User: I want to learn what improves a minibinder against the DUF2384 domain-containing protein from Marinobacter. These are the starting sequences.
Target: MHHPPWKLRRLGGGHHQVILGYTHKCDNRNRRYAMDAATQQSRRDAAFQILTTWRLDPQQKDQLLDEYENVLSVLSIADSLYAIYEGDADRASRWPSRPNAAFGGQTPLEAMLSGDCERVRKYLKYHVYNA
Starting binder: SKKEIEEVLSGKFEPEDIRELLEELKKNKEVSRRNPEKVVDVLAKVAREFYEAKEIGSEAAFVYIHLKHIISEEEADKVLAEFFKIAKEKEKKQ

The predicted pose of the binder on its target:
């Protein structure tokens, strides 16, 4: 049986049929996307929001995300957590603050703040791969 | 359904909820992947019309991660850029 329709609104007034603000002229240029400074900043902003859900202090968030490798690690860690918890955002957001024997009884967040983001990233990648 | 997402992408219907839109895009990856520009445009339009600046910021990471798997990393980065641009515009108007 087809599931119930998702919440939609029929566009009937002229104002709602216009996509305001963006027909992005897509890209006349063959740009390498990963090297764009604007792209790096957008990823940093997304990582900042992820860290907010993990309940870090604002100063800790800024310090952690100053290094771009840490931005990539936070995104990868979040991706792994969403996969492990199958979209249960509350459980995914609480894992980084649970003490973990793999990190000597530290929380994963404490390990990340001490410079070990790569270790946390690899630990979760191992868990996703071997789950 | 495939017909519903095609009607949304053509502009006949406007979704009001980003996560419901993502779920339909995920169920219809072939349609989503054939229309990457329209997917970005519809997501941006929904964010602009139905979400406040703080809500856009909090949804951005979730959208990025899921859209990366639905379409591509390139399209996910485009949506991120649009979402934070829209959020900043809304903050400046307040």
What kind of site is this?

Expert: The starting binder lays its helices 5 and 6 across helices of the target. The target offers small or greasy residues (A38, A46, I50, L75, A78), the aromatic Y82, and charged R43, D45 and D79. In the model, binder residues A61, F62, Y64, I65, L80 and F84 supply nonpolar contacts, while K68 pairs with target D79, and E73 and D77 pair with target R43. The structures are modelled, and the binding labels are computed from their interfaces; nothing here is measured. Each variant is compared with the parent sequence, the best design so far.

User: Start with E74 in binder helix 6, which has no steady target contact. Categorise E74D: affinity-enhancing, affinity-reducing, or affinity-neutral.

Expert: Affinity-neutral, by prediction, so the parent sequence stays. D74 still has no steady contact. The pose shifts a little: the backbone of binder E16 hydrogen-bonds with the backbone of target K7, and the D41 side chain hydrogen-bonds to the backbone of target L20. The edit keeps the negative charge away from the target, which probably explains the small effect.

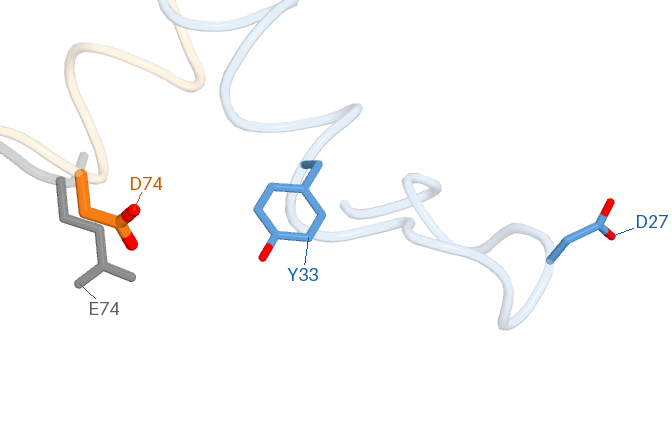
Close-up of E74D, with the old side chain in gray, the new one in orange and target residues D27 and Y33 in blue. In every panel, a dashed line is a polar contact in that particular model; some don't hold up in repeat predictions, and the text doesn't count them.

User: Next, three edits together: R48W in helix 4, Y64Q in helix 5 and K78Y in helix 6. Y64 lies against target L75; the other two have no steady contact. Explain what they do to binding.

Expert: They are predicted to impair it severely, and the parent sequence is kept. The model finds no binding arrangement it can trust, so new contacts can't be read. Swapping aromatic Y64 for polar Q may cost contact with L75, but the three edits can't be separated.

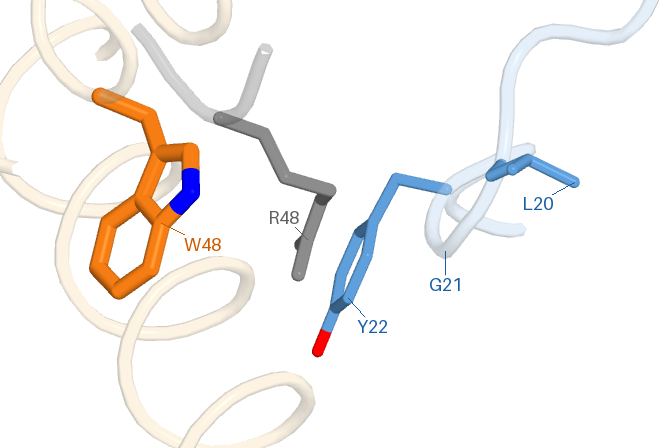
Close-up of R48W, with the variant laid onto the earlier design's pose and target residues L20, G21 and Y22 drawn.

User: E37 in helix 4 doesn't steadily touch the target. E37S: keep or toss, binding-wise?

Expert: Either; predicted binding is essentially unaffected, and the parent sequence doesn't change. S37 makes no steady contact either, though the pose shifts. Losing a charge here probably matters little because it isn't engaging the target.

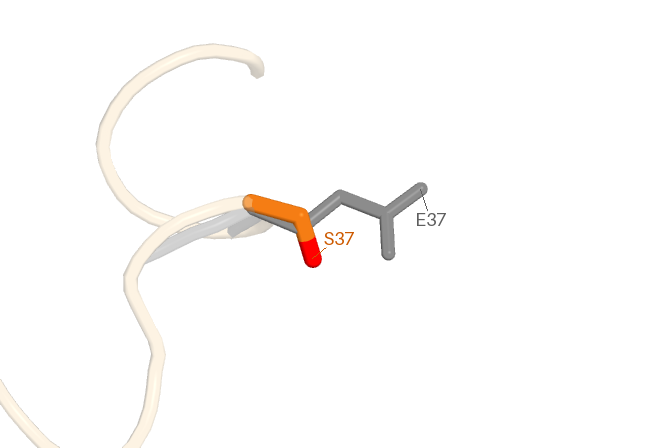
Close-up of E37S, with the old binder laid onto the new pose and no target residue close enough to be drawn.

User: Hey, K45I and E49L in helix 4 plus E73W in helix 6: good idea or bad idea for binding? Only E73 has a steady contact, a salt bridge with target R43.

Expert: Bad idea; predicted binding drops sharply, and the parent sequence stays. No reliable pose emerges. W73 has no charge with which to keep the salt bridge to R43, a plausible part of the loss, but the other two edits could contribute as well.

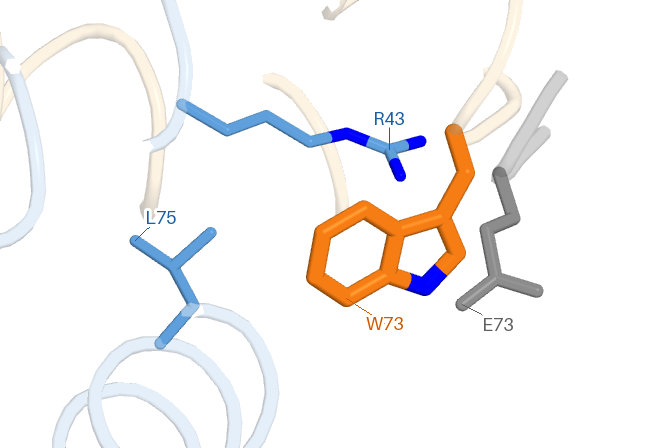
Close-up of E73W, with target residues R43 and L75 drawn.

User: Now E24D in helix 2, I65A in helix 5 and K78A in helix 6. I65 nestles against target A78, D79 and Y82; E24 and K78 have no steady contact. Categorise the set: affinity-enhancing, affinity-reducing, or affinity-neutral.

Expert: Affinity-reducing, and strongly so in the prediction. The parent sequence is retained. Again the modelled complex is too uncertain to read contacts from. Alanine is much smaller than isoleucine, so I65A may give up nonpolar contact, but the variant doesn't isolate that edit.

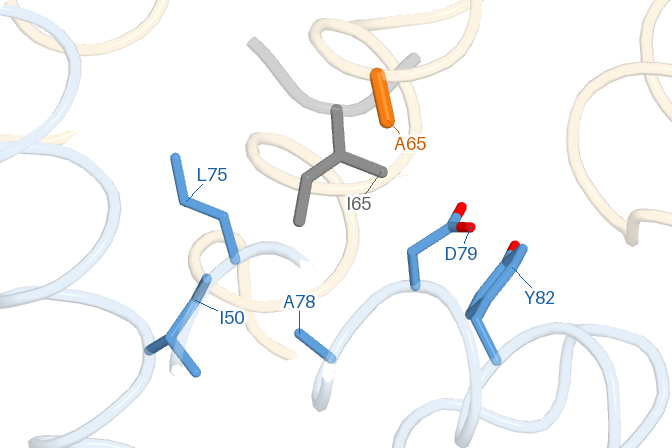
Close-up of I65A, with target residues I50, L75, A78, D79 and Y82 drawn.

User: S58 in helix 5 only grazes target Q49. Explain what S58N does to the binding of the binder.

Expert: It leaves predicted binding about unchanged, so the parent sequence carries on. N58 still only grazes Q49, while binder D41 gains contact with target L20. One polar side chain replaces another at the margin, which likely explains the small effect.

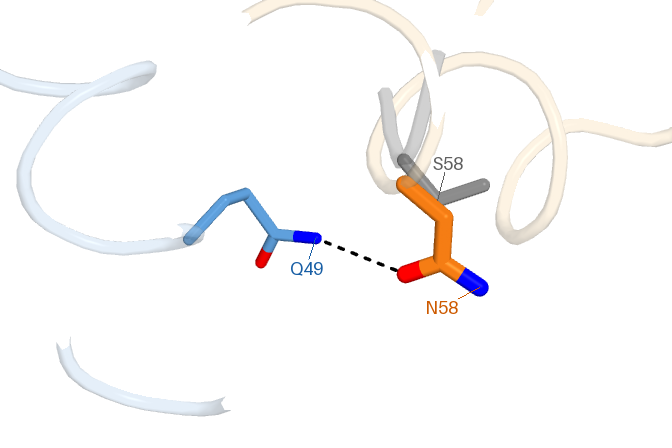
Close-up of S58N, with target residue Q49 drawn.

User: D41Y in helix 4, with K78L and K85Y in helix 6: keep or toss, binding-wise? None of the old residues has a steady target contact.

Expert: Toss; predicted binding worsens greatly, and the parent sequence remains. The model gives no dependable pose, and the old contacts don't explain why. All three edits replace a charged residue with a greasier or aromatic one, but which of them does the harm is unknown.

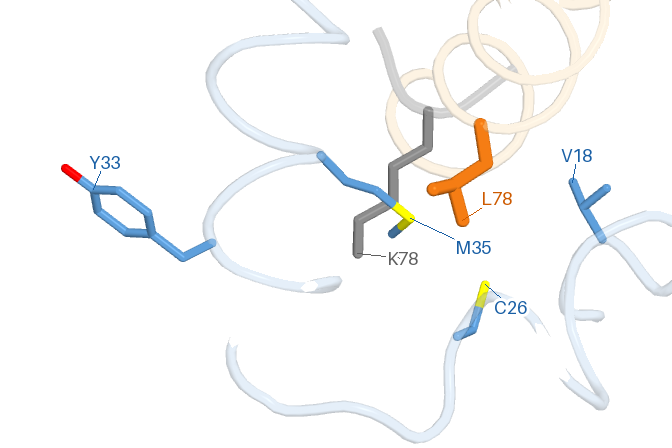
Close-up of K78L, with target residues V18, C26, Y33 and M35 drawn.

User: Hey, E24P: good idea or bad idea for binding? E24 is in helix 2, without a steady target contact.

Expert: Bad idea; binding is predicted to drop a long way, and the parent sequence stays. P24 touches nothing steadily, but the pose shifts: binder I65 loses target A78 and L80 loses target R43. Proline fits poorly inside a helix, so the damage is probably structural and felt at a distance.

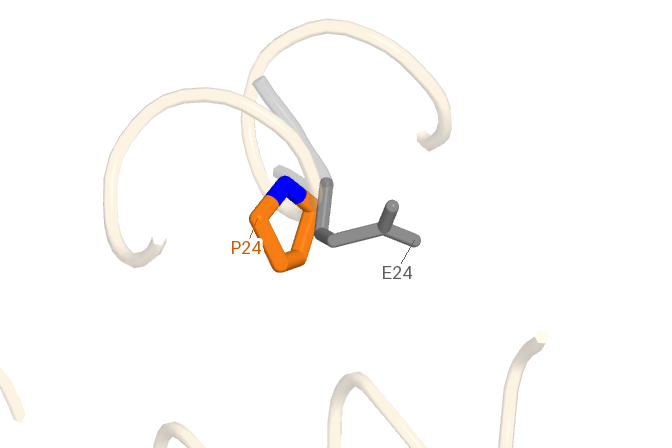
Close-up of E24P, with the old binder laid onto the new pose and no target residue close enough to be drawn.

User: G57 in helix 5 has only a faint contact with target Q49. Categorise G57K: affinity-enhancing, affinity-reducing, or affinity-neutral.

Expert: Affinity-enhancing, by prediction, so the variant with K57 becomes the parent sequence. The pose shifts and K57 now rests against Q49. Glycine has no side chain to offer; lysine's long one probably helps by covering this polar neighbor.

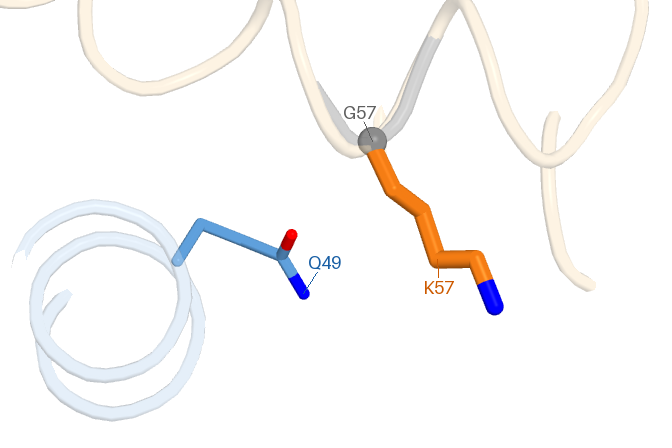
Close-up of G57K, with the old binder laid onto the new pose and target residue Q49 drawn.

User: With K57 in place, F13 in strand 1 has no steady target contact. Explain what F13E does to the binding of the binder.

Expert: It leaves predicted binding roughly unchanged, and the K57 parent sequence stays. E13 also lacks a steady contact, despite a shifted pose. The swap from aromatic to charged is drastic, so its small effect suggests that this parent sequence doesn't lean on F13.

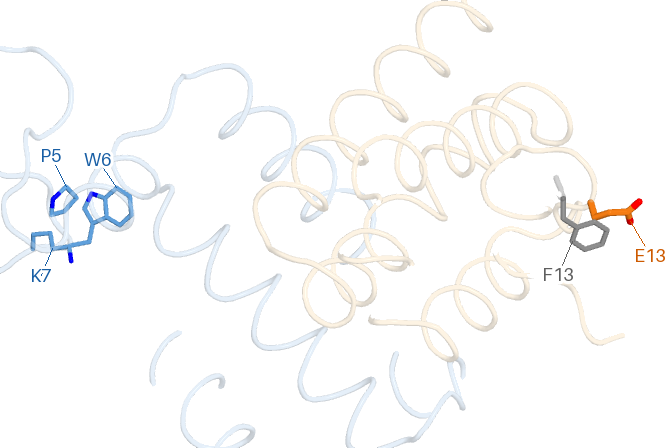
Close-up of F13E, with target residues P5, W6 and K7 drawn.

User: K38A in helix 4, H66A in helix 5 and F84Y in helix 6: keep or toss, binding-wise? K38 has no steady contact, H66 lies against target Y82, and F84 sits on target S42, D45 and A46.

Expert: Toss; predicted binding worsens markedly, and the parent sequence holds. No trustworthy pose remains to show new contacts. H66A removes an aromatic ring near Y82 and F84Y adds a polar hydroxyl near A46; either might hurt, but this variant can't tell them apart.

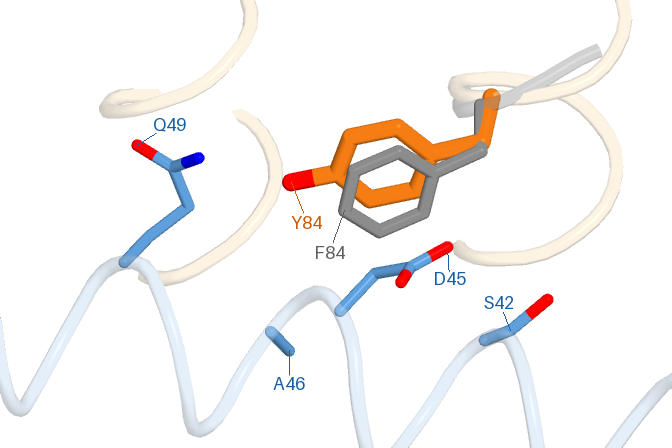
Close-up of F84Y, with the variant laid onto the earlier design's pose and target residues S42, D45, A46 and Q49 drawn.

User: Hey, L80H: good idea or bad idea for binding? L80 in helix 6 covers target S42, R43 and A46.

Expert: Bad idea; predicted binding falls heavily, and the parent sequence is unchanged. The binder adopts a different pose, in which H80 meets D45 and A46 but no longer S42 or R43. Histidine is more polar than leucine, so it is probably a poorer nonpolar anchor here.

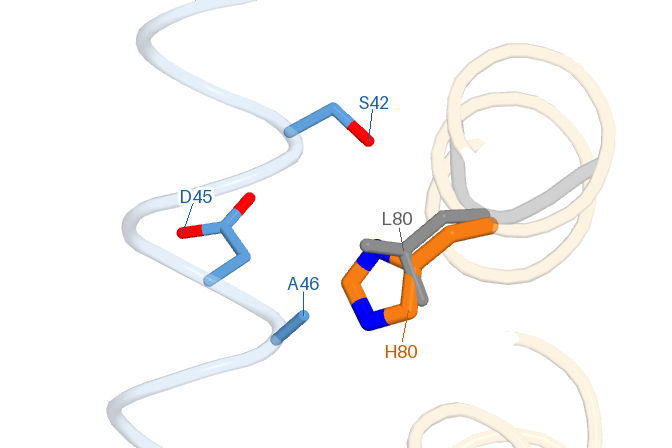
Close-up of L80H, with the old binder laid onto the new pose and target residues S42, D45 and A46 drawn.

User: Now F84Y alone. F84 still contacts target S42, D45 and A46. Categorise it: affinity-enhancing, affinity-reducing, or affinity-neutral.

Expert: Affinity-reducing, with a large predicted loss, so F84 stays in the parent sequence. Y84 keeps S42 and D45 but loses A46, and binder L80 loses target R43 as the pose shifts. The likely problem is tyrosine's added polar hydroxyl in a spot that suits a plain aromatic ring.

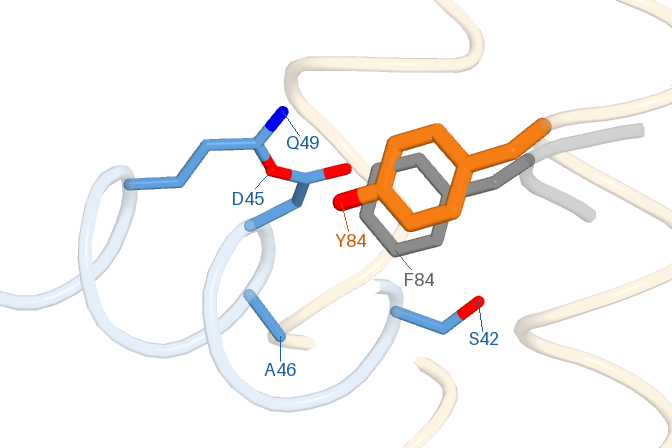
Close-up of F84Y on its own, with target residues S42, D45, A46 and Q49 drawn.

User: Take E30D in helix 3 with A81V and K85R in helix 6. A81 brushes target S42; E30 and K85 have no steady contact. Explain what the set does to binding.

Expert: It enhances predicted binding, and all three edits join K57 in the new parent sequence. V81 now packs against target A38, while D30 and R85 still lack steady contacts. The pose shifts and binder A61 loses target A46. Valine's larger nonpolar side chain may help beside A38, but the gain belongs to the set, since no edit is tested alone.

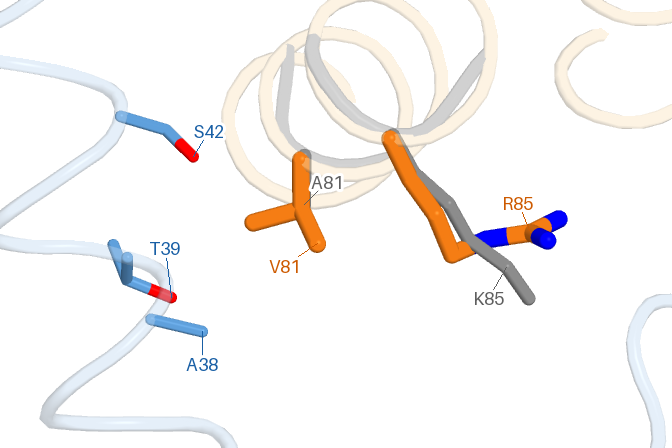
Close-up of A81V and K85R, with the old binder laid onto the new pose and target residues A38, T39 and S42 drawn.

User: K68 in helix 5 forms a salt bridge with target D79. K68M: keep or toss, binding-wise?

Expert: Toss; binding is predicted to worsen considerably, and the parent sequence keeps K68. M68 still touches D79, but it has no charge to pair with the acid. Losing that salt bridge is the likely reason.

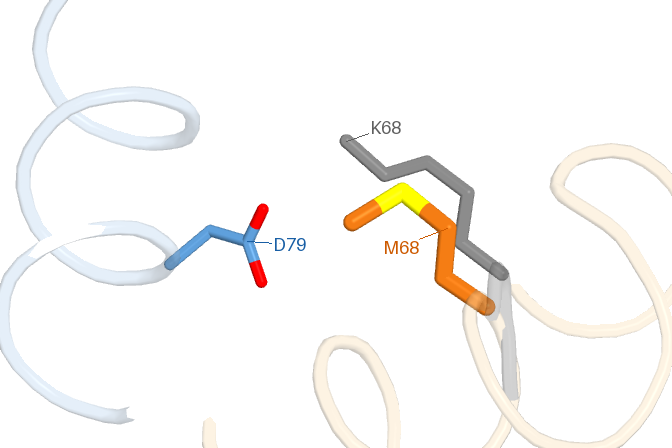
Close-up of K68M, with target residue D79 drawn.

User: Hey, K54E and H66A in helix 5 with F84Y in helix 6: good idea or bad idea for binding? K54 has no steady contact, H66 lies on target Y82, and F84 on target S42, D45 and A46.

Expert: Bad idea; predicted binding drops clearly, and the parent sequence stays. A66 barely reaches Y82. Y84 keeps S42 and D45 and its side chain hydrogen-bonds to the backbone of A46, while E54 has no steady contact. Elsewhere, A61 regains A46 and H69 trades its packing on D79 for Y82, but K68 loses its salt bridge with D79. That lost charge pairing may contribute, though the edits' shares can't be divided.

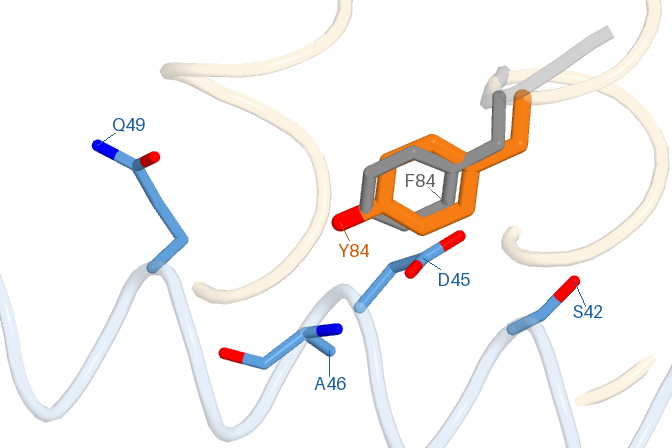
Close-up of F84Y in the variant with K54E and H66A, with target residues S42, D45, A46 and Q49 drawn.

User: In the current parent sequence, F13 in strand 1 packs on target L8 and R10. Its neighbor E14 has a salt bridge and a backbone-to-backbone hydrogen bond with R9 and touches L11, and E24 in helix 2 touches W6. Categorise F13K, E14A and E24L together: affinity-enhancing, affinity-reducing, or affinity-neutral.

Expert: Affinity-neutral, by prediction, and the parent sequence is kept. The pose shifts and all three positions lose their steady contacts. Little changes overall even so, which suggests these contacts add little to the predicted strength, or that the edits offset one another.

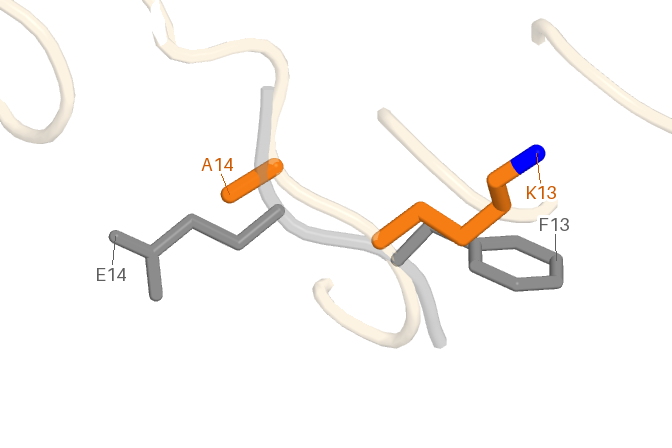
Close-up of E14A and F13K, with the old binder laid onto the new pose and no target residue close enough to be drawn.

User: K57S and S58Y in helix 5, with D77E in helix 6. K57 packs on target Q49, S58 grazes it, and D77 touches target T39 and has a salt bridge with R43. Explain what they do to binding.

Expert: They impair predicted binding badly, so the parent sequence stands. S57 only grazes Q49 and Y58 has no steady contact, while E77 keeps both T39 and the R43 salt bridge. Shorter serine covers Q49 less well than lysine, which may contribute, but the contacts don't fully account for so large a drop.

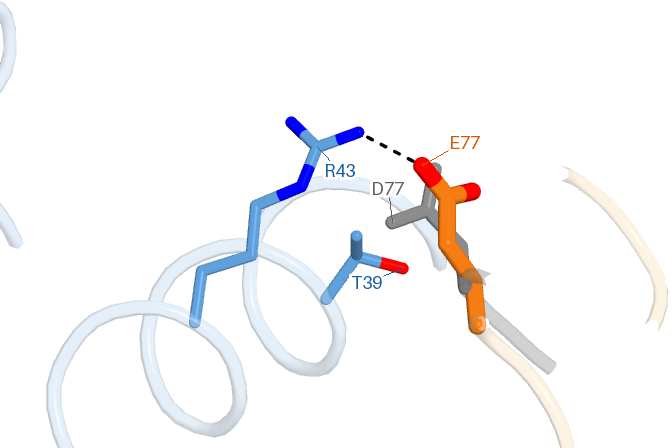
Close-up of D77E, with target residues T39 and R43 drawn.

User: Which design do the predictions favor overall?

Expert: The parent sequence carrying G57K, E30D, A81V and K85R, which is predicted to bind better than the starting binder.
Final binder: SKKEIEEVLSGKFEPEDIRELLEELKKNKDVSRRNPEKVVDVLAKVAREFYEAKEIKSEAAFVYIHLKHIISEEEADKVLVEFFRIAKEKEKKQ

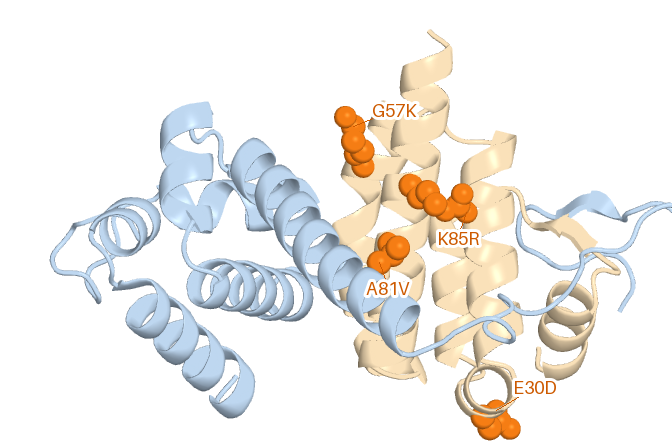
The whole final complex, with the target in pale blue, the binder in pale orange and the side chains that differ from the start as orange spheres.

User: So what does this target want from a binder?

Expert: The predictions favor two binder helices with nonpolar anchors and well-placed charges. In helix 6, position 80 favors leucine over histidine against S42, R43 and A46, and position 84 favors phenylalanine over tyrosine by S42, D45 and A46. In helix 5, position 68 needs a positive charge for D79; methionine's contact isn't enough. Position 57 favors lysine over glycine beside Q49.

Other lessons are less certain. Valine at 81, near A38, arrives in a favorable set. I65, Y64, H66 and the acid at 73 facing R43 look worth keeping, but their replacements are tested only in combinations. D77 also pairs with R43; glutamate preserves that contact, yet its variant does poorly alongside other edits.

Avoid proline at 24, even though E24 has no steady contact in the sequence where that edit is tried. Be wary of changing K78: each variant that replaces it is predicted to do badly, though always with other edits. Positions 37, 58 and 74 tolerate the single edits S, N and D. Contacts from the binder's first strand to the target's L8 to L11 stretch look less critical, since losing several of them leaves predicted binding about level.